Nanobody design against a HicA family toxin

The target is the HicA family toxin component of a toxin-antitoxin system from Bacillota.

Target sequence: MLEGTIFMKSYSSRELLEILKKDGWYEVHCTGDHHQYKHPVKKGRVTLTHPRKDVPEGTARNILKQAGIDVRD

Starting nanobody, numbered sequentially along the chain: QVQLVESGGGVVQTGDSLMLSCTVSGHISNLIFMGWFRQTPRKQREFVAAINVIAGTTIYGNSVKGRFTVSRDNAKNMVYLRMNSLKPEDTAVYFCAVIIVGRSDDGEREDFKYWGQGTQVTVSS

The predicted pose of the binder on its target:
């Protein structure tokens, strides 16, 4: 039953990266698949494992929350 | 070595518009952000606006959103700040800023921030 089984919306790491870049995040460090980003205004760093075909919704939400990006839309 | 020269500051009236310019020169091949900050004597430096050179997107501080516009001249490596509907609260020294990503001695990527000397904007009642 597909409508009773929630088909979770997932992002690719590429989709998440595009969202981060549009918000102003830029890469400052990369170790293996772990890319670290900074923002000219926002404090802290965001780490994205890339490439990944599917990033679980919870993980994607946490990345966007760390980046201070509104996820309602 | 990167040099930033601001211009366009001055004294204006409440409600006026003003445009600031910044020319960026030197070793700028890895430039990723150009933007503006401002400083009053009693407050910490406040972010105003920036443009991502790679993505072309713009970012604004909450206090200026809707009134200020940042833009860039790609051919001349200039960044502009158009300030509309100016208020006395906008009175500050405005600093041009850029971010360049280069490589450290280890070969790892590092960001470098550069600042201009600032230009005074004064908004009277």
């Amino acid at each position: 039953m597909l409508e009773g089984t929630i088909f979770m919306k997932s992002y690719s790491s590429r989709e998440l990266l595009e969202i981060l870049k549009k918000d102003g995040w830029y890469e400052v460090h990369c170790t293996g698949d772990h890319h670290q980003y900074k923002h000219p205004v926002k404090k802290g760093r965001v780490t994205l494992t890339h490439p990944r075909k599917d990033v679980p919704e919870g993980t994607a939400r946490n990345i966007l929350k760390q980046a201070g990006i509104d996820v309602r839309d | 070595q990167v040099q930033l020269v601001e211009s366009g500051g001055g004294v204006v009236q409440t409600g006026d518009s003003l445009m600031l310019s910044c020319t960026v020169s030197g070793h700028i091949s890895n430039l990723i952000f150009m933007g503006w900050f401002r400083q009053t004597p009693r407050k910490q430096r406040e972010f105003v606006a920036a443009i991502n050179v790679i993505a072309g997107t713009t970012i604004y501080g909450n206090s200026v959103k809707g009134r200020f516009t940042v833009s860039r001249d790609n051919a001349k490596n200039m960044v502009y700040l158009r300030m509309n509907s100016l208020k006395p609260e906008d009175t500050a020294v405005y600093f041009c800023a850029v971010i360049i990503v280069g490589r450290s001695d280890d070969g790892e990527r590092e960001d470098f921030k550069y600042w201009g000397q600032g230009t005074q904007v004064t908004v009277s009642s």

All structures and binding outcomes here are computed predictions, not measurements.

Round 1. The starting nanobody, the first working design, has no reliable placement on the target. What does I59M/E108G do, changing CDR2 and CDR3 residues with no assignable contacts? Result: The pair is predicted to be tolerated, with no real gain, and is not kept. A flexible methionine and the removal of a negative charge leave the placement uncertain.

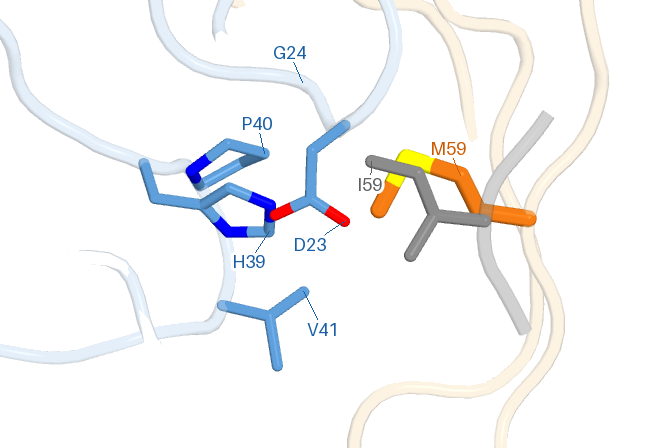
I59M near target D23, G24, H39, P40 and V41, with the old side chain gray, the new one orange and target residues blue. Here and below, any dashes link polar atoms that lie close in one sampled model; only those that persist from model to model count as bonds in the text.

Round 2. Neither F33 in CDR1 nor D111 in CDR3 has a known partner. How does F33W/D111N fare? Result: The prediction is that it is damaging. The larger ring and neutral amide yield no dependable complex, so contacts cannot explain the loss.

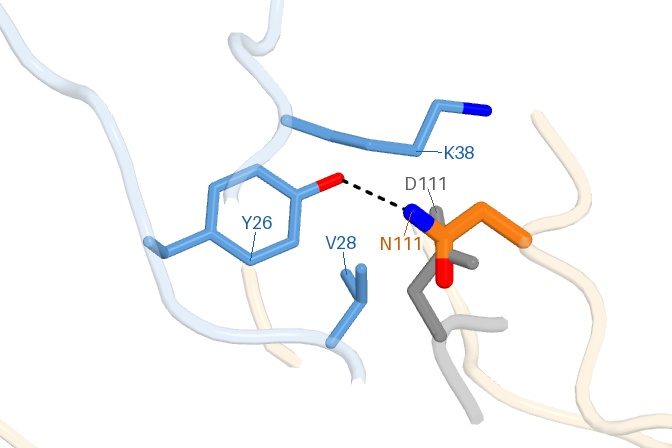
D111N with target Y26, V28 and K38.

Round 3. What if the same residues, with contacts still undefined, shrink through F33S/D111G? Result: This too is predicted to be damaging. The binding mode remains unresolved, and the effects of removing the ring and the charge cannot be separated.

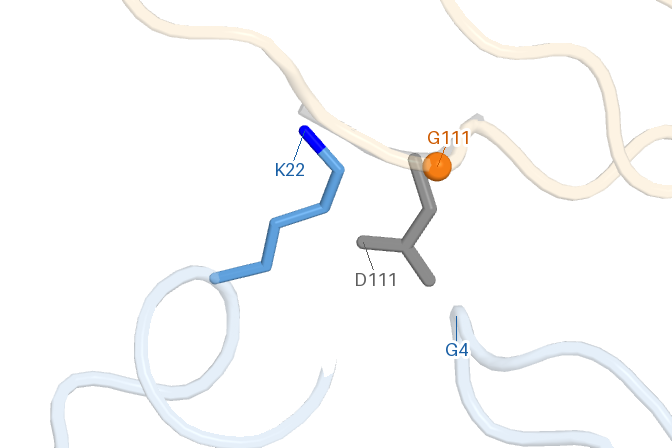
D111G near target G4 and K22, with the old binder overlaid on the new pose.

Round 4. Like F33, N52 in CDR2 has no established contact. What follows from F33D/N52L, which adds charge at one site and hydrophobicity at the other? Result: A damaging effect is predicted. Again there is no trustworthy interface to show why.

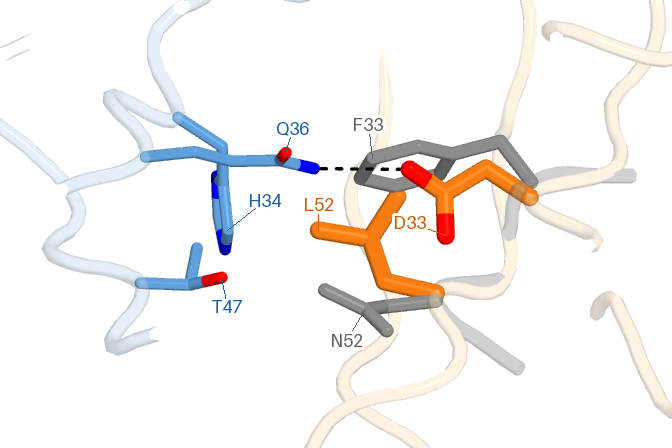
F33D/N52L near target H34, Q36 and T47, with the old binder overlaid on the new pose.

Round 5. With the partners of F33 unknown, what does F33L do alone? Result: It is predicted to be damaging, and the placement stays uncertain. Since leucine is also hydrophobic, the flat phenyl ring may offer something that hydrophobicity alone does not.

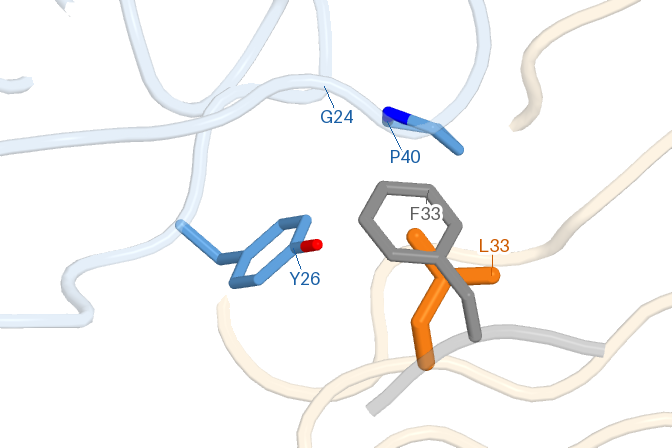
F33L with target G24, Y26 and P40.

Round 6. A55 and I59, both in CDR2, have no assignable contacts. How does A55D/I59L fare? Result: It is predicted to be strongly advantageous and becomes the working design. A well-defined complex appears, with L59 resting against target G24 and P40 and D55 just brushing target K21. Leucine's shape may suit the glycine and proline surface, while aspartate may complement the nearby lysine, but neither substitution is tested alone.

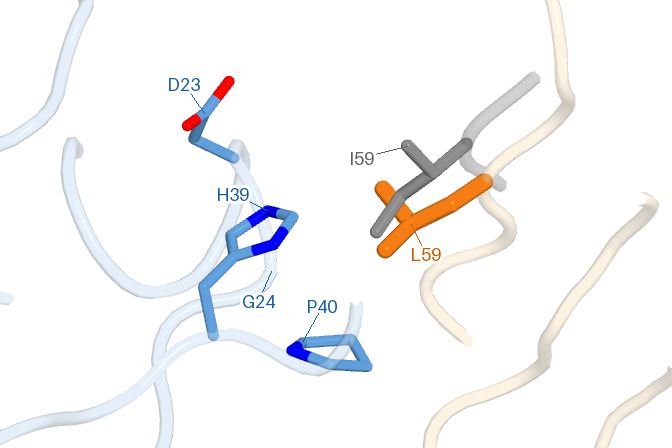
I59L with target D23, G24, H39 and P40.

Round 7. Binder F33 now lies against target G24, Y26 and P40, and T57 in CDR2 against target K22. What does F33Y/T57V do? Result: The pair is predicted to be advantageous and is carried forward. Y33 keeps the ring's contacts and adds a hydrogen bond to the G24 backbone, while V57 only grazes K21, K22 and G24. A hydroxyl added without disturbing the ring's fit is a plausible cause, though valine may contribute.

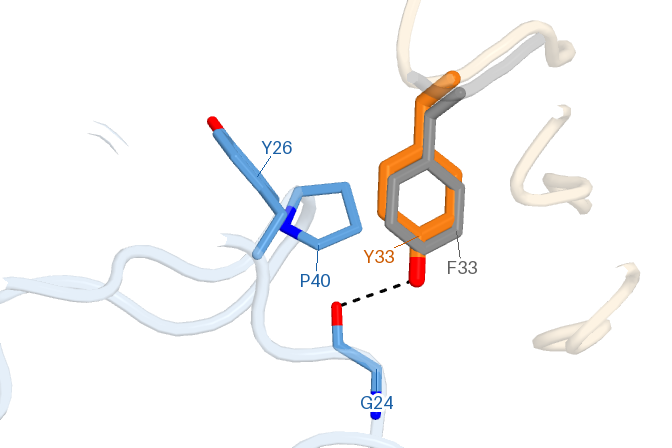
F33Y with target G24, Y26 and P40.

Round 8. Binder I32 in CDR1 touches target Y26, and V101 in CDR3 touches Y26 and V28. What happens with I32Y/V101W? Result: The change is predicted to be severely damaging, and the complex loses its definition. Both aliphatic side chains meet the same target tyrosine, so bulky rings in their place may crowd it.

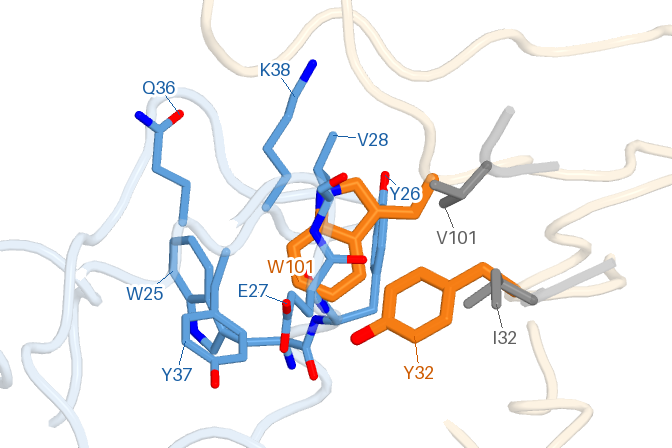
I32Y/V101W overlaid on the earlier design's pose, near target Y26, E27, V28 and K38.

Round 9. Binder L59 covers target G24 and P40. D111 hydrogen-bonds to target Y26, forms a salt bridge with K38 and leans against both. How does L59F/D111E fare? Result: Prediction marks it as highly damaging, with no reliable placement left. Glutamate keeps the charge but may overreach, and phenylalanine may be too broad for leucine's site. Either could be responsible.

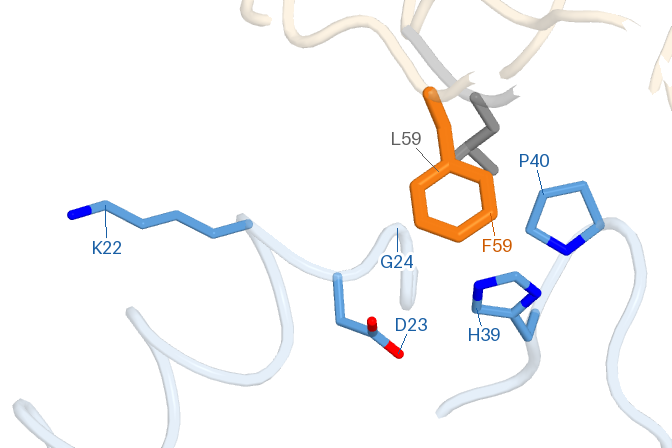
L59F with target K22, D23, G24, H39 and P40.

Round 10. Binder Y33 hydrogen-bonds to the target G24 backbone and touches G24, Y26 and P40, while K113 in CDR3 skims P40. What follows from Y33D/K113H? Result: A very damaging effect is predicted, and the binding mode becomes uncertain. Aspartate would put a charge where a ring covered largely nonpolar surface, which seems the likelier problem, although histidine's part is unknown.

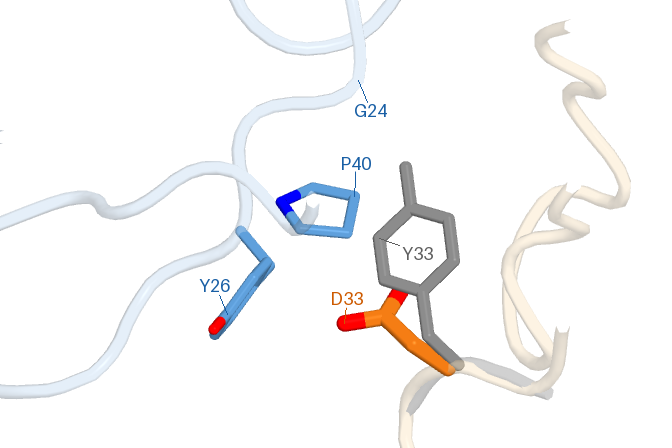
Y33D overlaid on the earlier design's pose, near target G24, Y26 and P40.

Round 11. In CDR3, R109 hydrogen-bonds to the target V28 backbone, and D111 engages target Y26 and K38. What does R109I/D111Y do? Result: It is predicted to be severely damaging, leaving no dependable complex. Isoleucine has no polar side-chain group and tyrosine cannot form the salt bridge, so lost polar anchoring may explain the result.

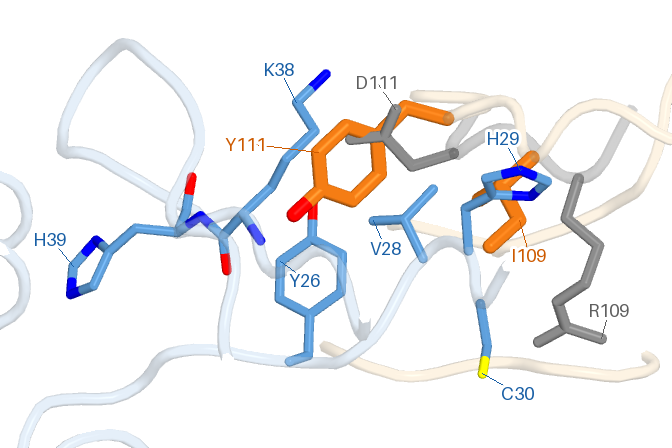
R109I/D111Y overlaid on the earlier design's pose, near target Y26, V28, H29 and K38.

Round 12. Binder Y33 and L59 both meet target G24 and P40, and Y33 also meets Y26. How does Y33G/L59Y fare? Result: The pair is predicted to be strongly damaging, and the interface can no longer be defined. A tyrosine at 59 apparently cannot make up for removing the one at 33, and its bulk may be a problem in itself.

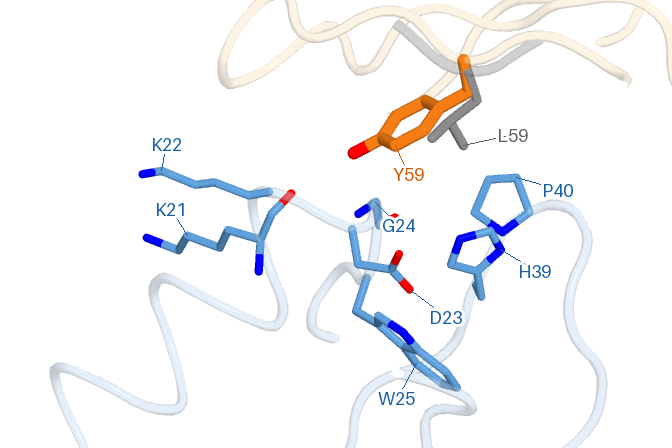
L59Y overlaid on the earlier design's pose, near target D23, G24, H39 and P40.

Round 13. Binder D111 hydrogen-bonds to target Y26 and pairs with K38. What does D111P do alone? Result: This substitution is predicted to be highly damaging. The nanobody settles differently, with P111 against target Y26 and P40 and both polar links gone. Nonpolar contact seems a poor replacement for the carboxylate, though proline may also distort CDR3.

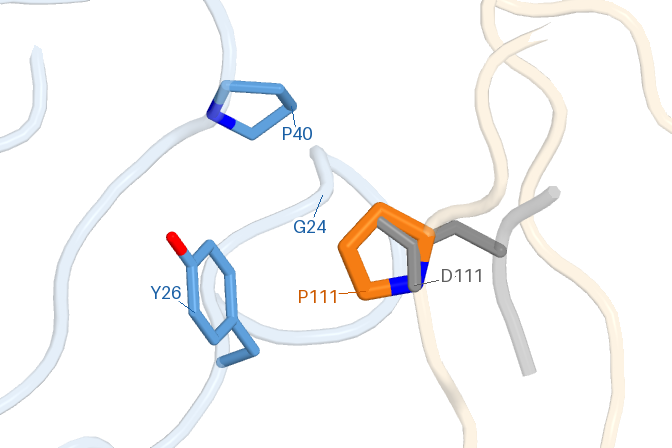
D111P near target G24, Y26 and P40, with the old binder overlaid on the new pose.

Round 14. Binder V101 sits against target Y26 and V28, while E108 brushes target H29. What happens with V101L/E108F? Result: The pair is predicted to be tolerated, without a gain, and is set aside. L101 keeps V28 but loses Y26, F108 only skims H29, and binder R109 loses its hydrogen bond to the V28 backbone. These lost contacts may be dispensable, or offset in ways the contacts do not reveal.

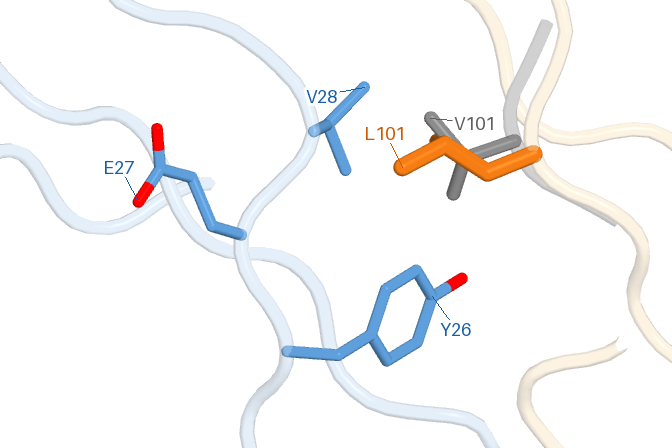
V101L with target Y26, E27 and V28.

Round 15. F112 in CDR3 makes no consistent contact with the target. How does F112W fare? Result: It is predicted to be advantageous and joins the working design. W112 lies against target P40 and hydrogen-bonds to its backbone. The nanobody repositions, and R109 exchanges its bond to V28 for a backbone hydrogen bond with K38. Tryptophan probably suits this site because it combines a broad ring for the proline with an NH donor that phenylalanine lacks.

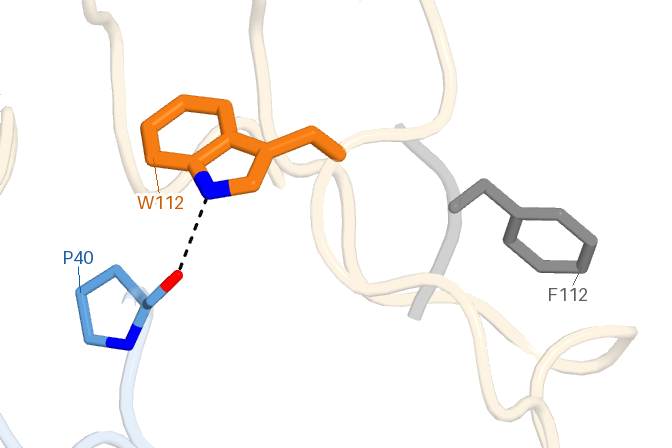
F112W near target P40, with the old binder overlaid on the new pose.

Round 16. Binder E108 now lightly contacts target R45. What does shortening it through E108D do? Result: The substitution is predicted to be tolerated, with essentially no change, and is not kept. D108 forms a salt bridge with R45, but an ion pair at the edge of an interface may gain little over contact with water.

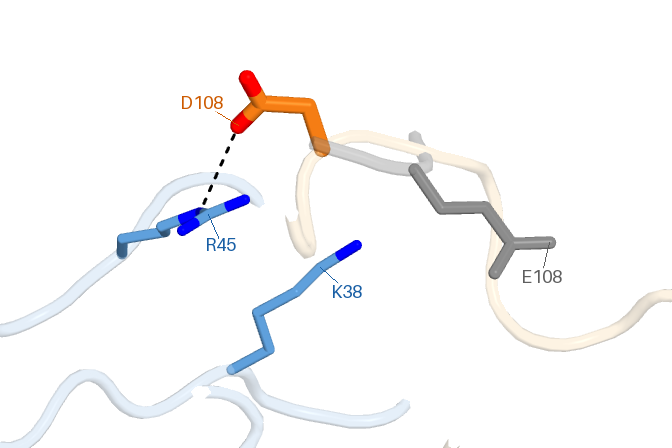
E108D with target K38 and R45.

Round 17. Binder V57 rests on target K22, and R109 makes a backbone hydrogen bond with K38. What follows from V57Q/R109H? Result: A damaging effect is predicted. Q57 still touches K22 and hydrogen-bonds to the K21 and K22 backbone, while H109 preserves the link to K38. The contacts do not explain the decline, though partly burying a flexible amide or losing arginine's charge could be costly.

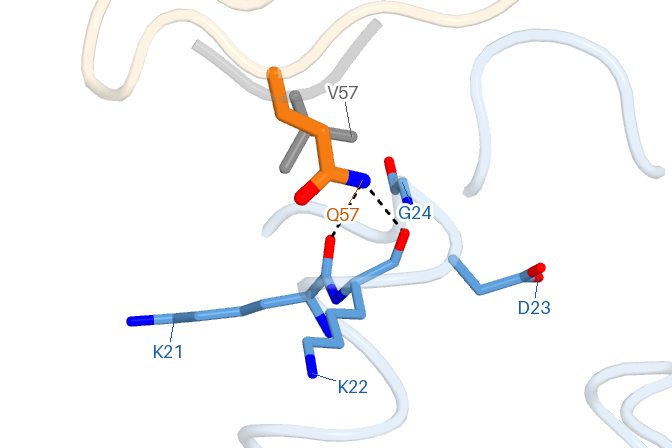
V57Q with target K21, K22, D23 and G24.

Round 18. Binder V57 touches target K22, while D105 in CDR3 has no persistent partner. How does V57Y/D105Y fare? Result: The pair is predicted to be damaging. Y57 spreads over K22, D23 and G24 and hydrogen-bonds to the D23 backbone, Y105 touches and hydrogen-bonds to K38, and binder L59 reaches target V41. These additions do not account for the loss, but the rings may strain the fit, or the negative charge at 105 may have been useful near K38.

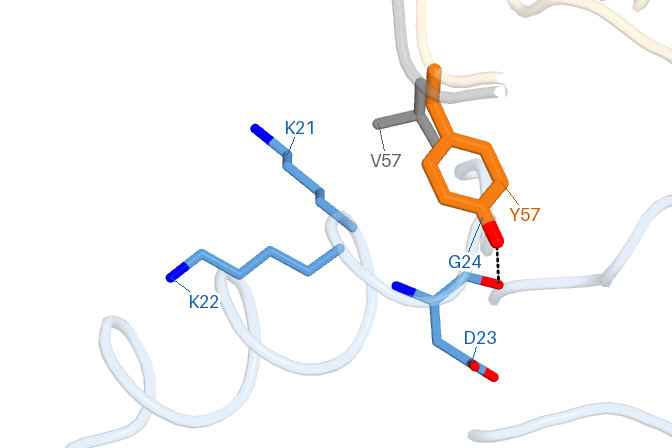
V57Y with target K21, K22, D23 and G24.

The best design overall is the working design from round 15, carrying F33Y/A55D/T57V/I59L/F112W. It is predicted to bind far better than the starting nanobody, through a well-defined interface.

Final sequence: QVQLVESGGGVVQTGDSLMLSCTVSGHISNLIYMGWFRQTPRKQREFVAAINVIDGVTLYGNSVKGRFTVSRDNAKNMVYLRMNSLKPEDTAVYFCAVIIVGRSDDGEREDWKYWGQGTQVTVSS

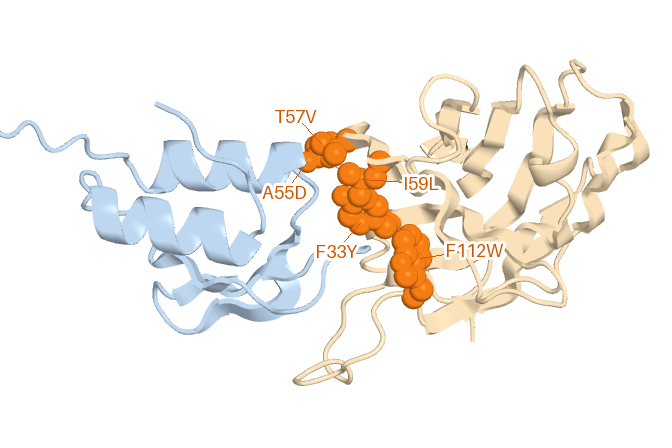
The final complex, with the target pale blue, the binder pale orange and side chains that differ from the start as orange spheres.

The predictions favor a binder that covers target G24, Y26 and P40 with closely fitted nonpolar side chains and a few polar anchors. Binder Y33 supplies a ring against Y26 and P40 and a hydrogen bond to the G24 backbone. L59 covers G24 and P40, and W112 both rests on P40 and bonds to its backbone. Aliphatic I32, I99 and V101 surround Y26, with V101 also reaching V28, while compact V57 meets K22 and framework F47 meets V41. At target K38, the models favor the short acidic D111 for a salt bridge, alongside the backbone hydrogen bond from R109. D55 arrives with the largest predicted gain, but its own role is unresolved. Position 108 appears permissive.

The predictions argue against replacing D111 or giving up the phenyl or phenol ring at 33. They also disfavor designs with aromatic bulk at 32, 57, 59 or 101, although that evidence comes from paired substitutions. Extra hydrogen bonds and salt bridges around the rim bring no predicted gain in the variants tried, so the fit around target G24, Y26, K38 and P40 is the feature to preserve.